Student: The target is the catalytic subunit of molybdopterin synthase from Alphaproteobacteria: MGVRVQTDPFNAGAELKTFSSVQTNAGAVVTFTGIVRDLPDNPLAFMEIEHYPGMTEKALEKICDTAIERWKLADALVIHRYGKLTAGEDIMMVATASKHRKDAFEAAEFLMDYLKSRAPFWKKEHAKDGADWVAQRSEDEDALNRW

The starting binder is a nanobody: QVQLVESGGGLVQAGGSLRLSCAASGRTLNDYSIGWFRQAQGKEREFVATIFWFVGVPYYTNSVKGRFTISRDDATNTVYLQMNSLKPEDTAIYYCAAIRSWNGPPSELAKAVDYWGQGTQVTVSS

Folding the sequences together gives this model.
Amino acid sequence: MGVRVQTDPFNAGAELKTFSSVQTNAGAVVTFTGIVRDLPDNPLAFMEIEHYPGMTEKALEKICDTAIERWKLADALVIHRYGKLTAGEDIMMVATASKHRKDAFEAAEFLMDYLKSRAPFWKKEHAKDGADWVAQRSEDEDALNRW
Amino acid sequence: QVQLVESGGGLVQAGGSLRLSCAASGRTLNDYSIGWFRQAQGKEREFVATIFWFVGVPYYTNSVKGRFTISRDDATNTVYLQMNSLKPEDTAIYYCAAIRSWNGPPSELAKAVDYWGQGTQVTVSS
């Protein structure tokens, strides 16, 4: 199980390959990567992400441990950046490994749902007209109801 | 609806201890972190400590780290703030708060509070 909270960029493809290559008893690997949107008409200049040092790491570790226990995962990985990110940069990734694909998919969705709603990060988007914190969406809260 | 019932405030000499309690009730307690804020005379409410229900991880403002401990009892939905090594500058009204998920800086956590308790006075004499 790996949890990293870092300012430095990571290579999601390389992380996934390393994660997959060490699995000796898994039949499925699922991954998700979150990225800063890179659309031609997107007014976003950059995103600023901060967290609660110490607390954020412990919260992610507990969320990860919960997923491993509930779905009997062979392994799990969570990497989340903070600091200044520009369009096209990877913000975070999760990866899950299990014997069967259902568990790997469900656990990955669980991790994403709890990261978006309960991980103590804050995001400030800097656009042409100013900056504001990214508001929590009702869909993100509703997603937790199934767990 | 979330309801918060506080107790445990009082007068104590510097260096002493107090334990505050906050009994929380309501249908959506899993949607909130329970925390403590304080307000000294003539100042803004400031964050003191919080604990997430789901993960149970405490977080403290710097001025109370090592002196205050937040904890919870899941059986009674009660959050405690153990305050040790109290100083006169800890004198304030202490408020229990139900804090929704917050994606802004810690200095603005009060904006994420949906429910406040009535407050309990803590006075630390020299």

Where do they meet?

Tutor: At a largely hydrophobic patch. In the binder's CDR2 loop, Phe52 rests on target Met55 and Pro120, and Phe54 on target Ile63 and Tyr114. In CDR3, Pro105 and Pro106 cover the target's Tyr52, Trp122 and Trp133. Numbering runs sequentially along each chain, without an antibody scheme. All structures and outcomes here are computed predictions, not measurements.

Student: What does Val55→Ser + Tyr59→Lys do to the binder?

Tutor: This mutant ranks lower than the start, which remains the running best. Val55 originally touches target Ala59 and Lys62, and Tyr59 target Tyr52 and Met55. The mutant cannot be placed reliably. Lost hydrophobic packing is a plausible cause, though neither change is isolated.

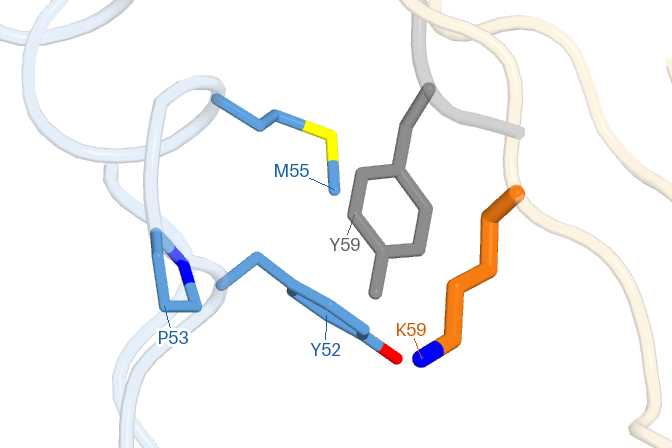
Tyr59→Lys, with the old side chain gray, the new one orange, and target Tyr52, Pro53 and Met55 blue. Each close-up shows one of several predicted models, with close polar atoms joined by dashes; a bond that most other predictions lack is treated as absent in the text.

Student: And Pro58→Lys + Ser101→Ala?

Tutor: It is predicted to bind more weakly, and its position is uncertain. Pro58 has no stable target contact and Ser101 only grazes target Gln136, so the contacts don't explain this.

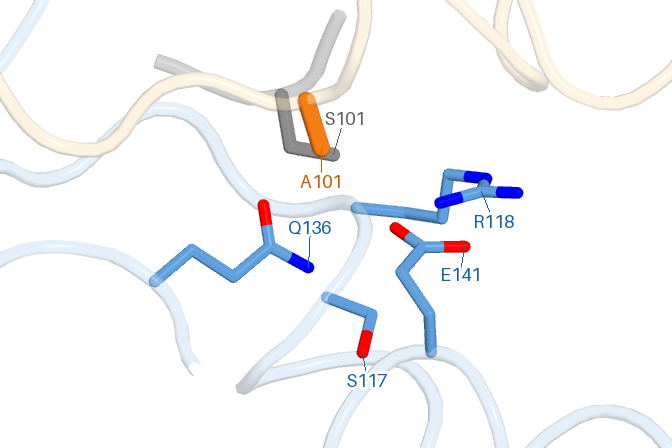
Ser101→Ala near target Ser117, Arg118, Gln136 and Glu141.

Student: What about Asn103→Leu in CDR3?

Tutor: It ranks higher and becomes the running best. Asparagine's hydrogen bond to the backbone of target Val134 gives way to packing against target Pro120 and Gln136, suggesting that a nonpolar side chain suits this spot. Binder Phe54 also gains contacts with target Ala59 and Arg118, and a backbone hydrogen bond to target Lys62.

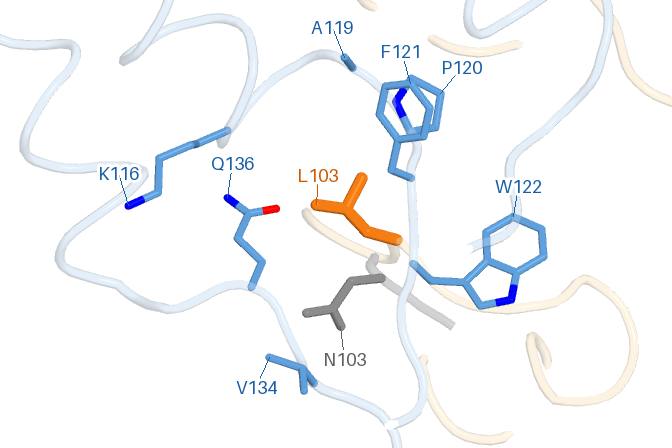
Asn103→Leu among target Pro120, Trp122, Val134 and Gln136.

Student: How does Phe52→Glu fare?

Tutor: It ranks far lower. The ring lies against target Met55, Arg118 and Pro120, whereas glutamate yields no dependable arrangement. Burying a charge on that mostly nonpolar surface is probably costly.

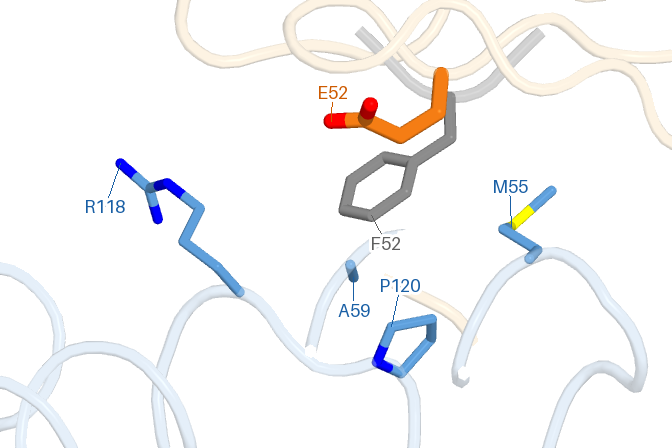
Phe52→Glu overlaid on the earlier design's pose, with target Met55, Arg118 and Pro120.

Student: And Trp102→Tyr?

Tutor: Predicted binding is weaker. Tryptophan brushes target Tyr52, while tyrosine brushes target Arg118 and Gln136. The cost may lie nearby, since binder Leu103 loses target Pro120 and binder Pro106 loses target Trp122.

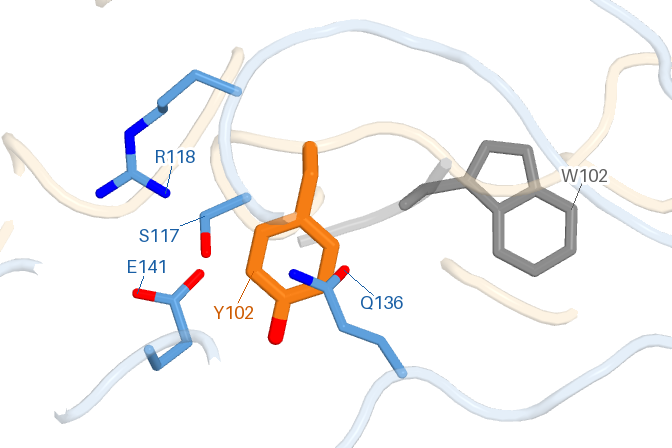
Trp102→Tyr near target Arg118 and Gln136, with the old binder overlaid on the new pose.

Student: What happens with Val57→Phe + Leu103→Gly?

Tutor: It is predicted to bind more tightly, and both changes carry forward. Phe57 keeps valine's contacts with target Met55 and Lys58 and adds target Gly54. Gly103 gives up leucine's packing, but binder Tyr59 and Trp102 now reach target Met55, and Trp102 settles against target Tyr52. The larger ring may cover the helix better, or glycine may let CDR3 adjust; the credit can't be divided.

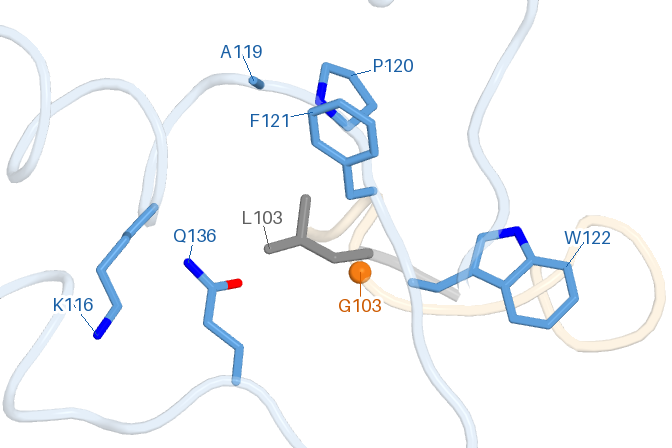
Leu103→Gly beside target Pro120, Phe121, Trp122 and Gln136.

Student: And Phe57→Ile + Pro105→Arg?

Tutor: This ranks far lower, with no trustworthy placement. It removes both the ring lying on target Gly54, Met55 and Lys58 and the proline lying on target Trp122 and Trp133. Proline fits well against aromatic faces, so either loss could matter.

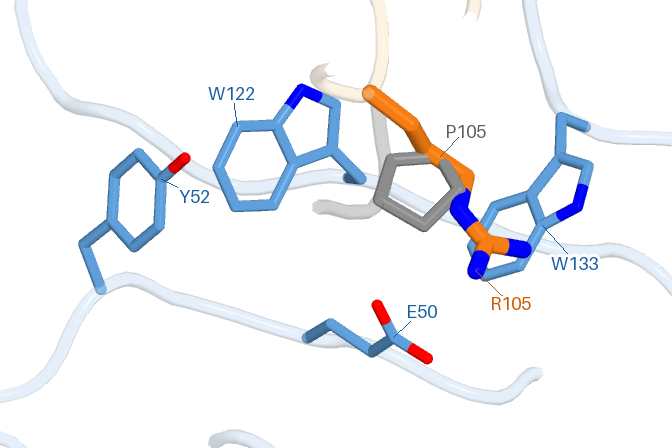
Pro105→Arg near target Tyr52, Trp122 and Trp133.

Student: What about Phe54→Leu + Gly104→Arg?

Tutor: It ranks lower. Phe54 contacts target Ala59, Lys62, Ile63 and Arg118, while leucine only skims that lysine. Arg104 preserves glycine's backbone hydrogen bond to target Tyr52, and binder Arg100 approaches the likewise positive target Arg118. Lost ring packing seems a likely cause, though repulsion could contribute.

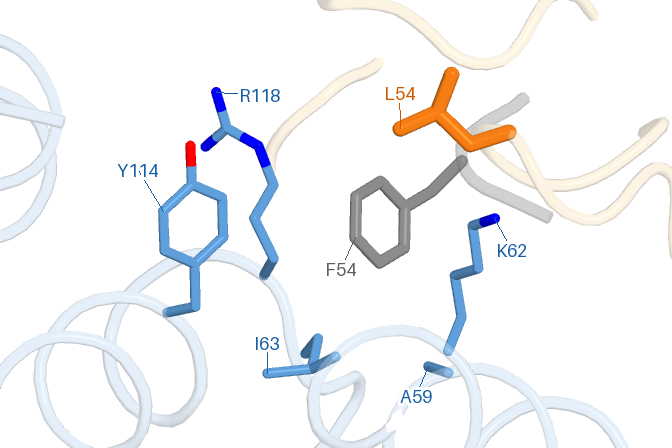
Phe54→Leu among target Ala59, Lys62, Ile63 and Arg118.

Student: And Phe54→Tyr?

Tutor: It is predicted to bind far more weakly. Tyrosine keeps the backbone hydrogen bond and most packing, losing target Ala59. Elsewhere, binder Phe52 trades target Pro120 for target Tyr52, which binder Trp102 leaves. The hydroxyl may shift how this particular design sits, though the local contacts hardly explain so large a drop.

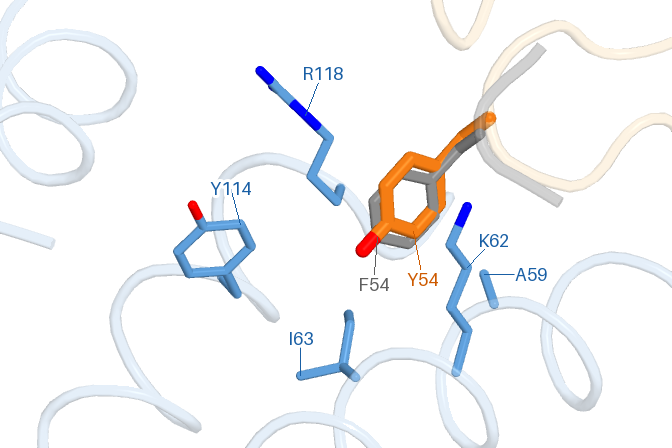
Phe54→Tyr beside target Ala59, Lys62, Ile63 and Arg118.

Student: What does Trp102→Met do?

Tutor: It ranks higher and becomes the running best. Methionine touches the same target residues, Tyr52, Met55 and Pro120, so its flexible, unbranched chain perhaps fits among them more comfortably. Binder Val55 regains target Ala59, while binder Phe57 loses target Lys58.

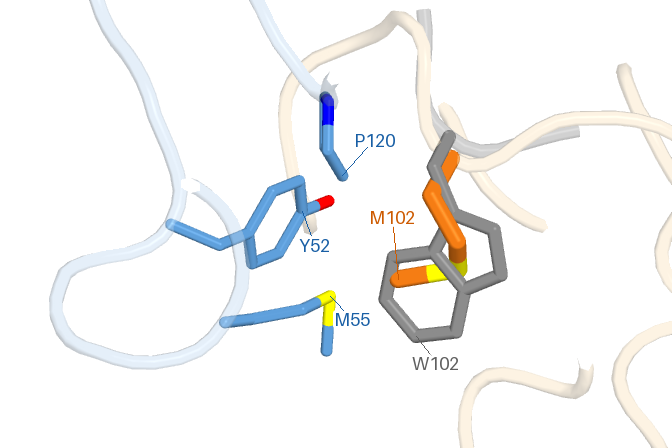
Trp102→Met among target Tyr52, Met55 and Pro120.

Student: And Phe52→Met?

Tutor: That mutant ranks far lower. Methionine retains target Met55 and Pro120 and adds target Ala59. However, binder Trp53 and Phe54 lose target Arg118, which forms a salt bridge with binder Asp31, and binder Met102 loses target Met55. The rigid ring may support its neighbours in a way that hydrophobicity alone cannot.

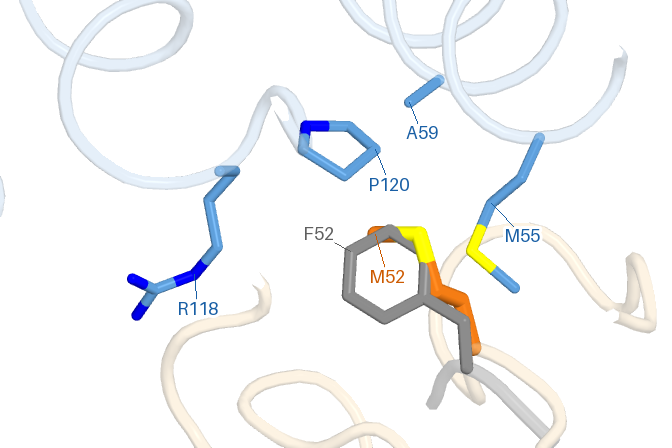
Phe52→Met near target Met55, Ala59, Arg118 and Pro120.

Student: How about Phe54→Tyr + Gly103→Pro?

Tutor: Predicted binding is far weaker. Pro103 rests on target Tyr52 and Trp122, where glycine makes little contact at all, but Tyr54 lacks phenylalanine's packing with target Ile63 and Arg118. Binder Phe52 also loses target Pro120, and binder Met102 loses target Tyr52 and Met55. Either change could be responsible.

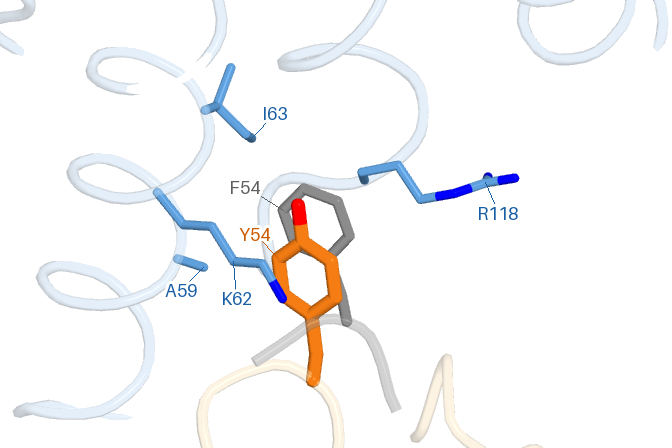
Phe54→Tyr with target Ala59, Lys62, Ile63 and Arg118.

Student: And Gly103→Leu + Gly104→Arg?

Tutor: It is predicted to bind more tightly, and both changes join the running best. Where Gly103 merely grazes target Phe121 and Trp122, leucine lies against target Ser117, Pro120 and Gln136. Position 104 keeps its backbone hydrogen bond to target Tyr52. The added packing plausibly helps, but arginine's share is unknown.

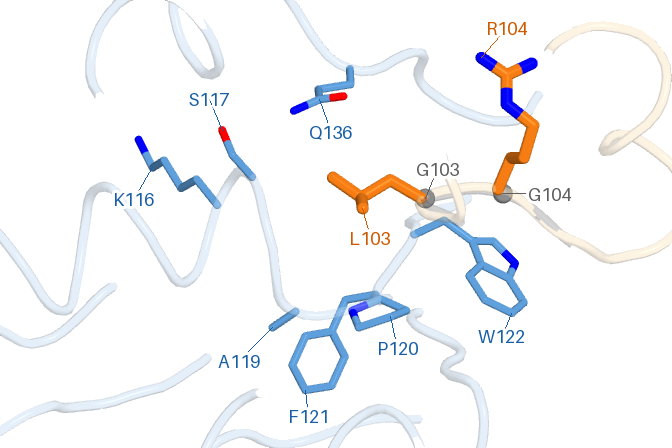
Gly103→Leu + Gly104→Arg near target Ser117, Pro120, Trp122 and Gln136.

Student: What does Phe54→Tyr do in this background?

Tutor: It ranks about the same, so Phe54 stays. Both rings contact target Ala59, Lys62, Ile63 and Arg118, with the backbone hydrogen bond intact. Tyrosine's earlier penalty therefore seems to depend on the CDR3 sequence.

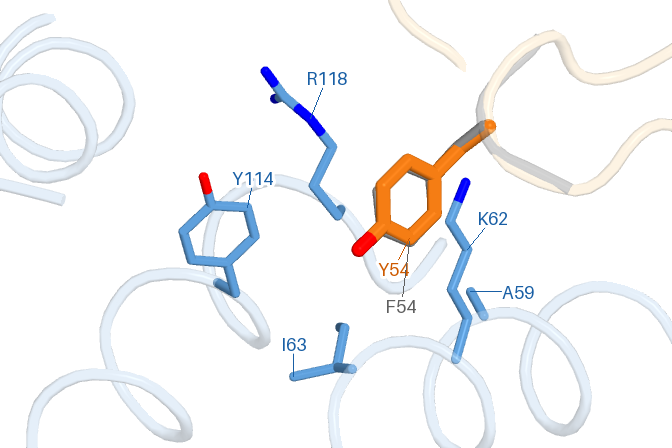
Phe54→Tyr among target Ala59, Lys62, Ile63, Tyr114 and Arg118.

Student: And Ser101→His + Met102→Leu?

Tutor: It ranks lower. His101 engages target Gln136 and Glu141, going beyond serine's light touch. But Leu102 keeps only target Met55, losing target Tyr52 and Pro120, and binder Leu103 leaves target Ser117 and Pro120. New polar contacts, including a salt bridge from binder Arg100 to target Glu141, apparently don't compensate.

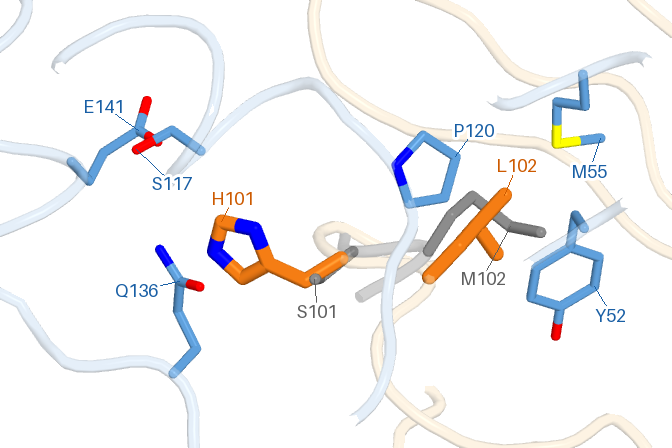
Ser101→His + Met102→Leu with target Tyr52, Met55, Pro120, Gln136 and Glu141.

Student: What about Tyr59→Phe?

Tutor: Predicted binding is essentially unchanged, and Tyr59 stays. Phenylalanine keeps target Tyr52 and adds target Met55, suggesting that the hydroxyl is dispensable.

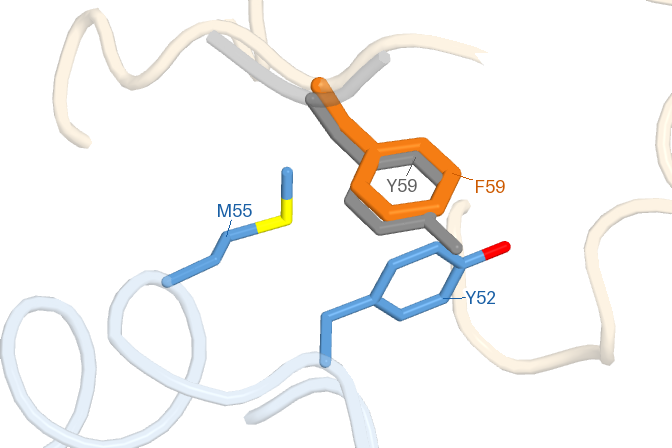
Tyr59→Phe beside target Tyr52 and Met55.

Student: And Met102→Tyr?

Tutor: It is predicted to bind more weakly. Tyrosine still meets target Tyr52, Met55 and Pro120, but binder Leu103 loses target Ser117 and Pro120. The stiffer side chain may displace its neighbour.

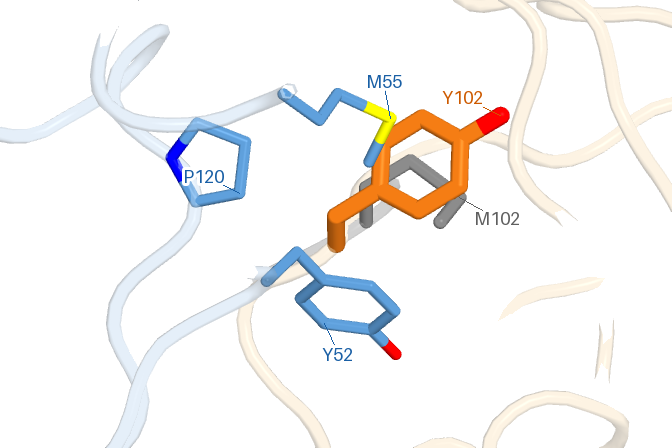
Met102→Tyr among target Tyr52, Met55 and Pro120.

Student: Which design is best overall?

Tutor: The one carrying Val57→Phe + Trp102→Met + Asn103→Leu + Gly104→Arg, which ranks far higher than the start and has a confidently predicted interface: QVQLVESGGGLVQAGGSLRLSCAASGRTLNDYSIGWFRQAQGKEREFVATIFWFVGFPYYTNSVKGRFTISRDDATNTVYLQMNSLKPEDTAIYYCAAIRSMLRPPSELAKAVDYWGQGTQVTVSS

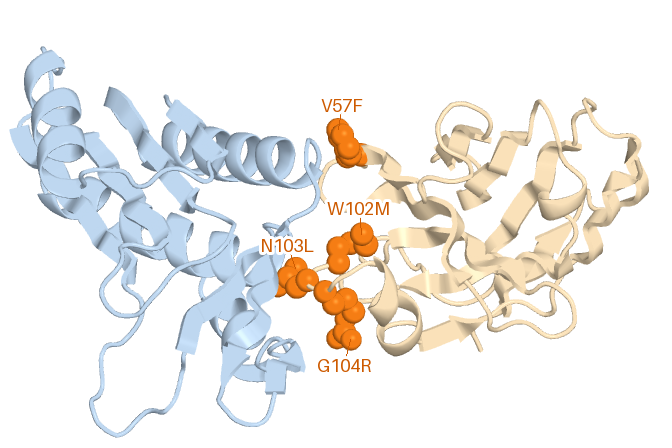
The whole final complex, with the target pale blue, the binder pale orange and side chains that differ from the start as orange spheres.

Student: So what does this target want from a binder?

Tutor: The predictions favor close hydrophobic packing from both loops. In CDR2, that means Phe52 on target Met55 and Pro120, and Phe54 against target Ala59, Lys62, Ile63 and Arg118. Phe57 covers target Gly54, Met55 and Lys58, though its benefit is never isolated, and either tyrosine or phenylalanine serves at 59.

In CDR3, they favor flexible Met102 among target Tyr52, Met55 and Pro120, with Leu103 also on that proline, a backbone hydrogen bond from position 104 to target Tyr52, and Pro105 and Pro106 against the target's aromatic rings.

They disfavor glutamate or methionine at binder position 52 and tyrosine at 102, while tyrosine at 54 is tolerated in only one background. Above all, they argue against gaining peripheral contacts at the expense of packing around target Met55 and Pro120.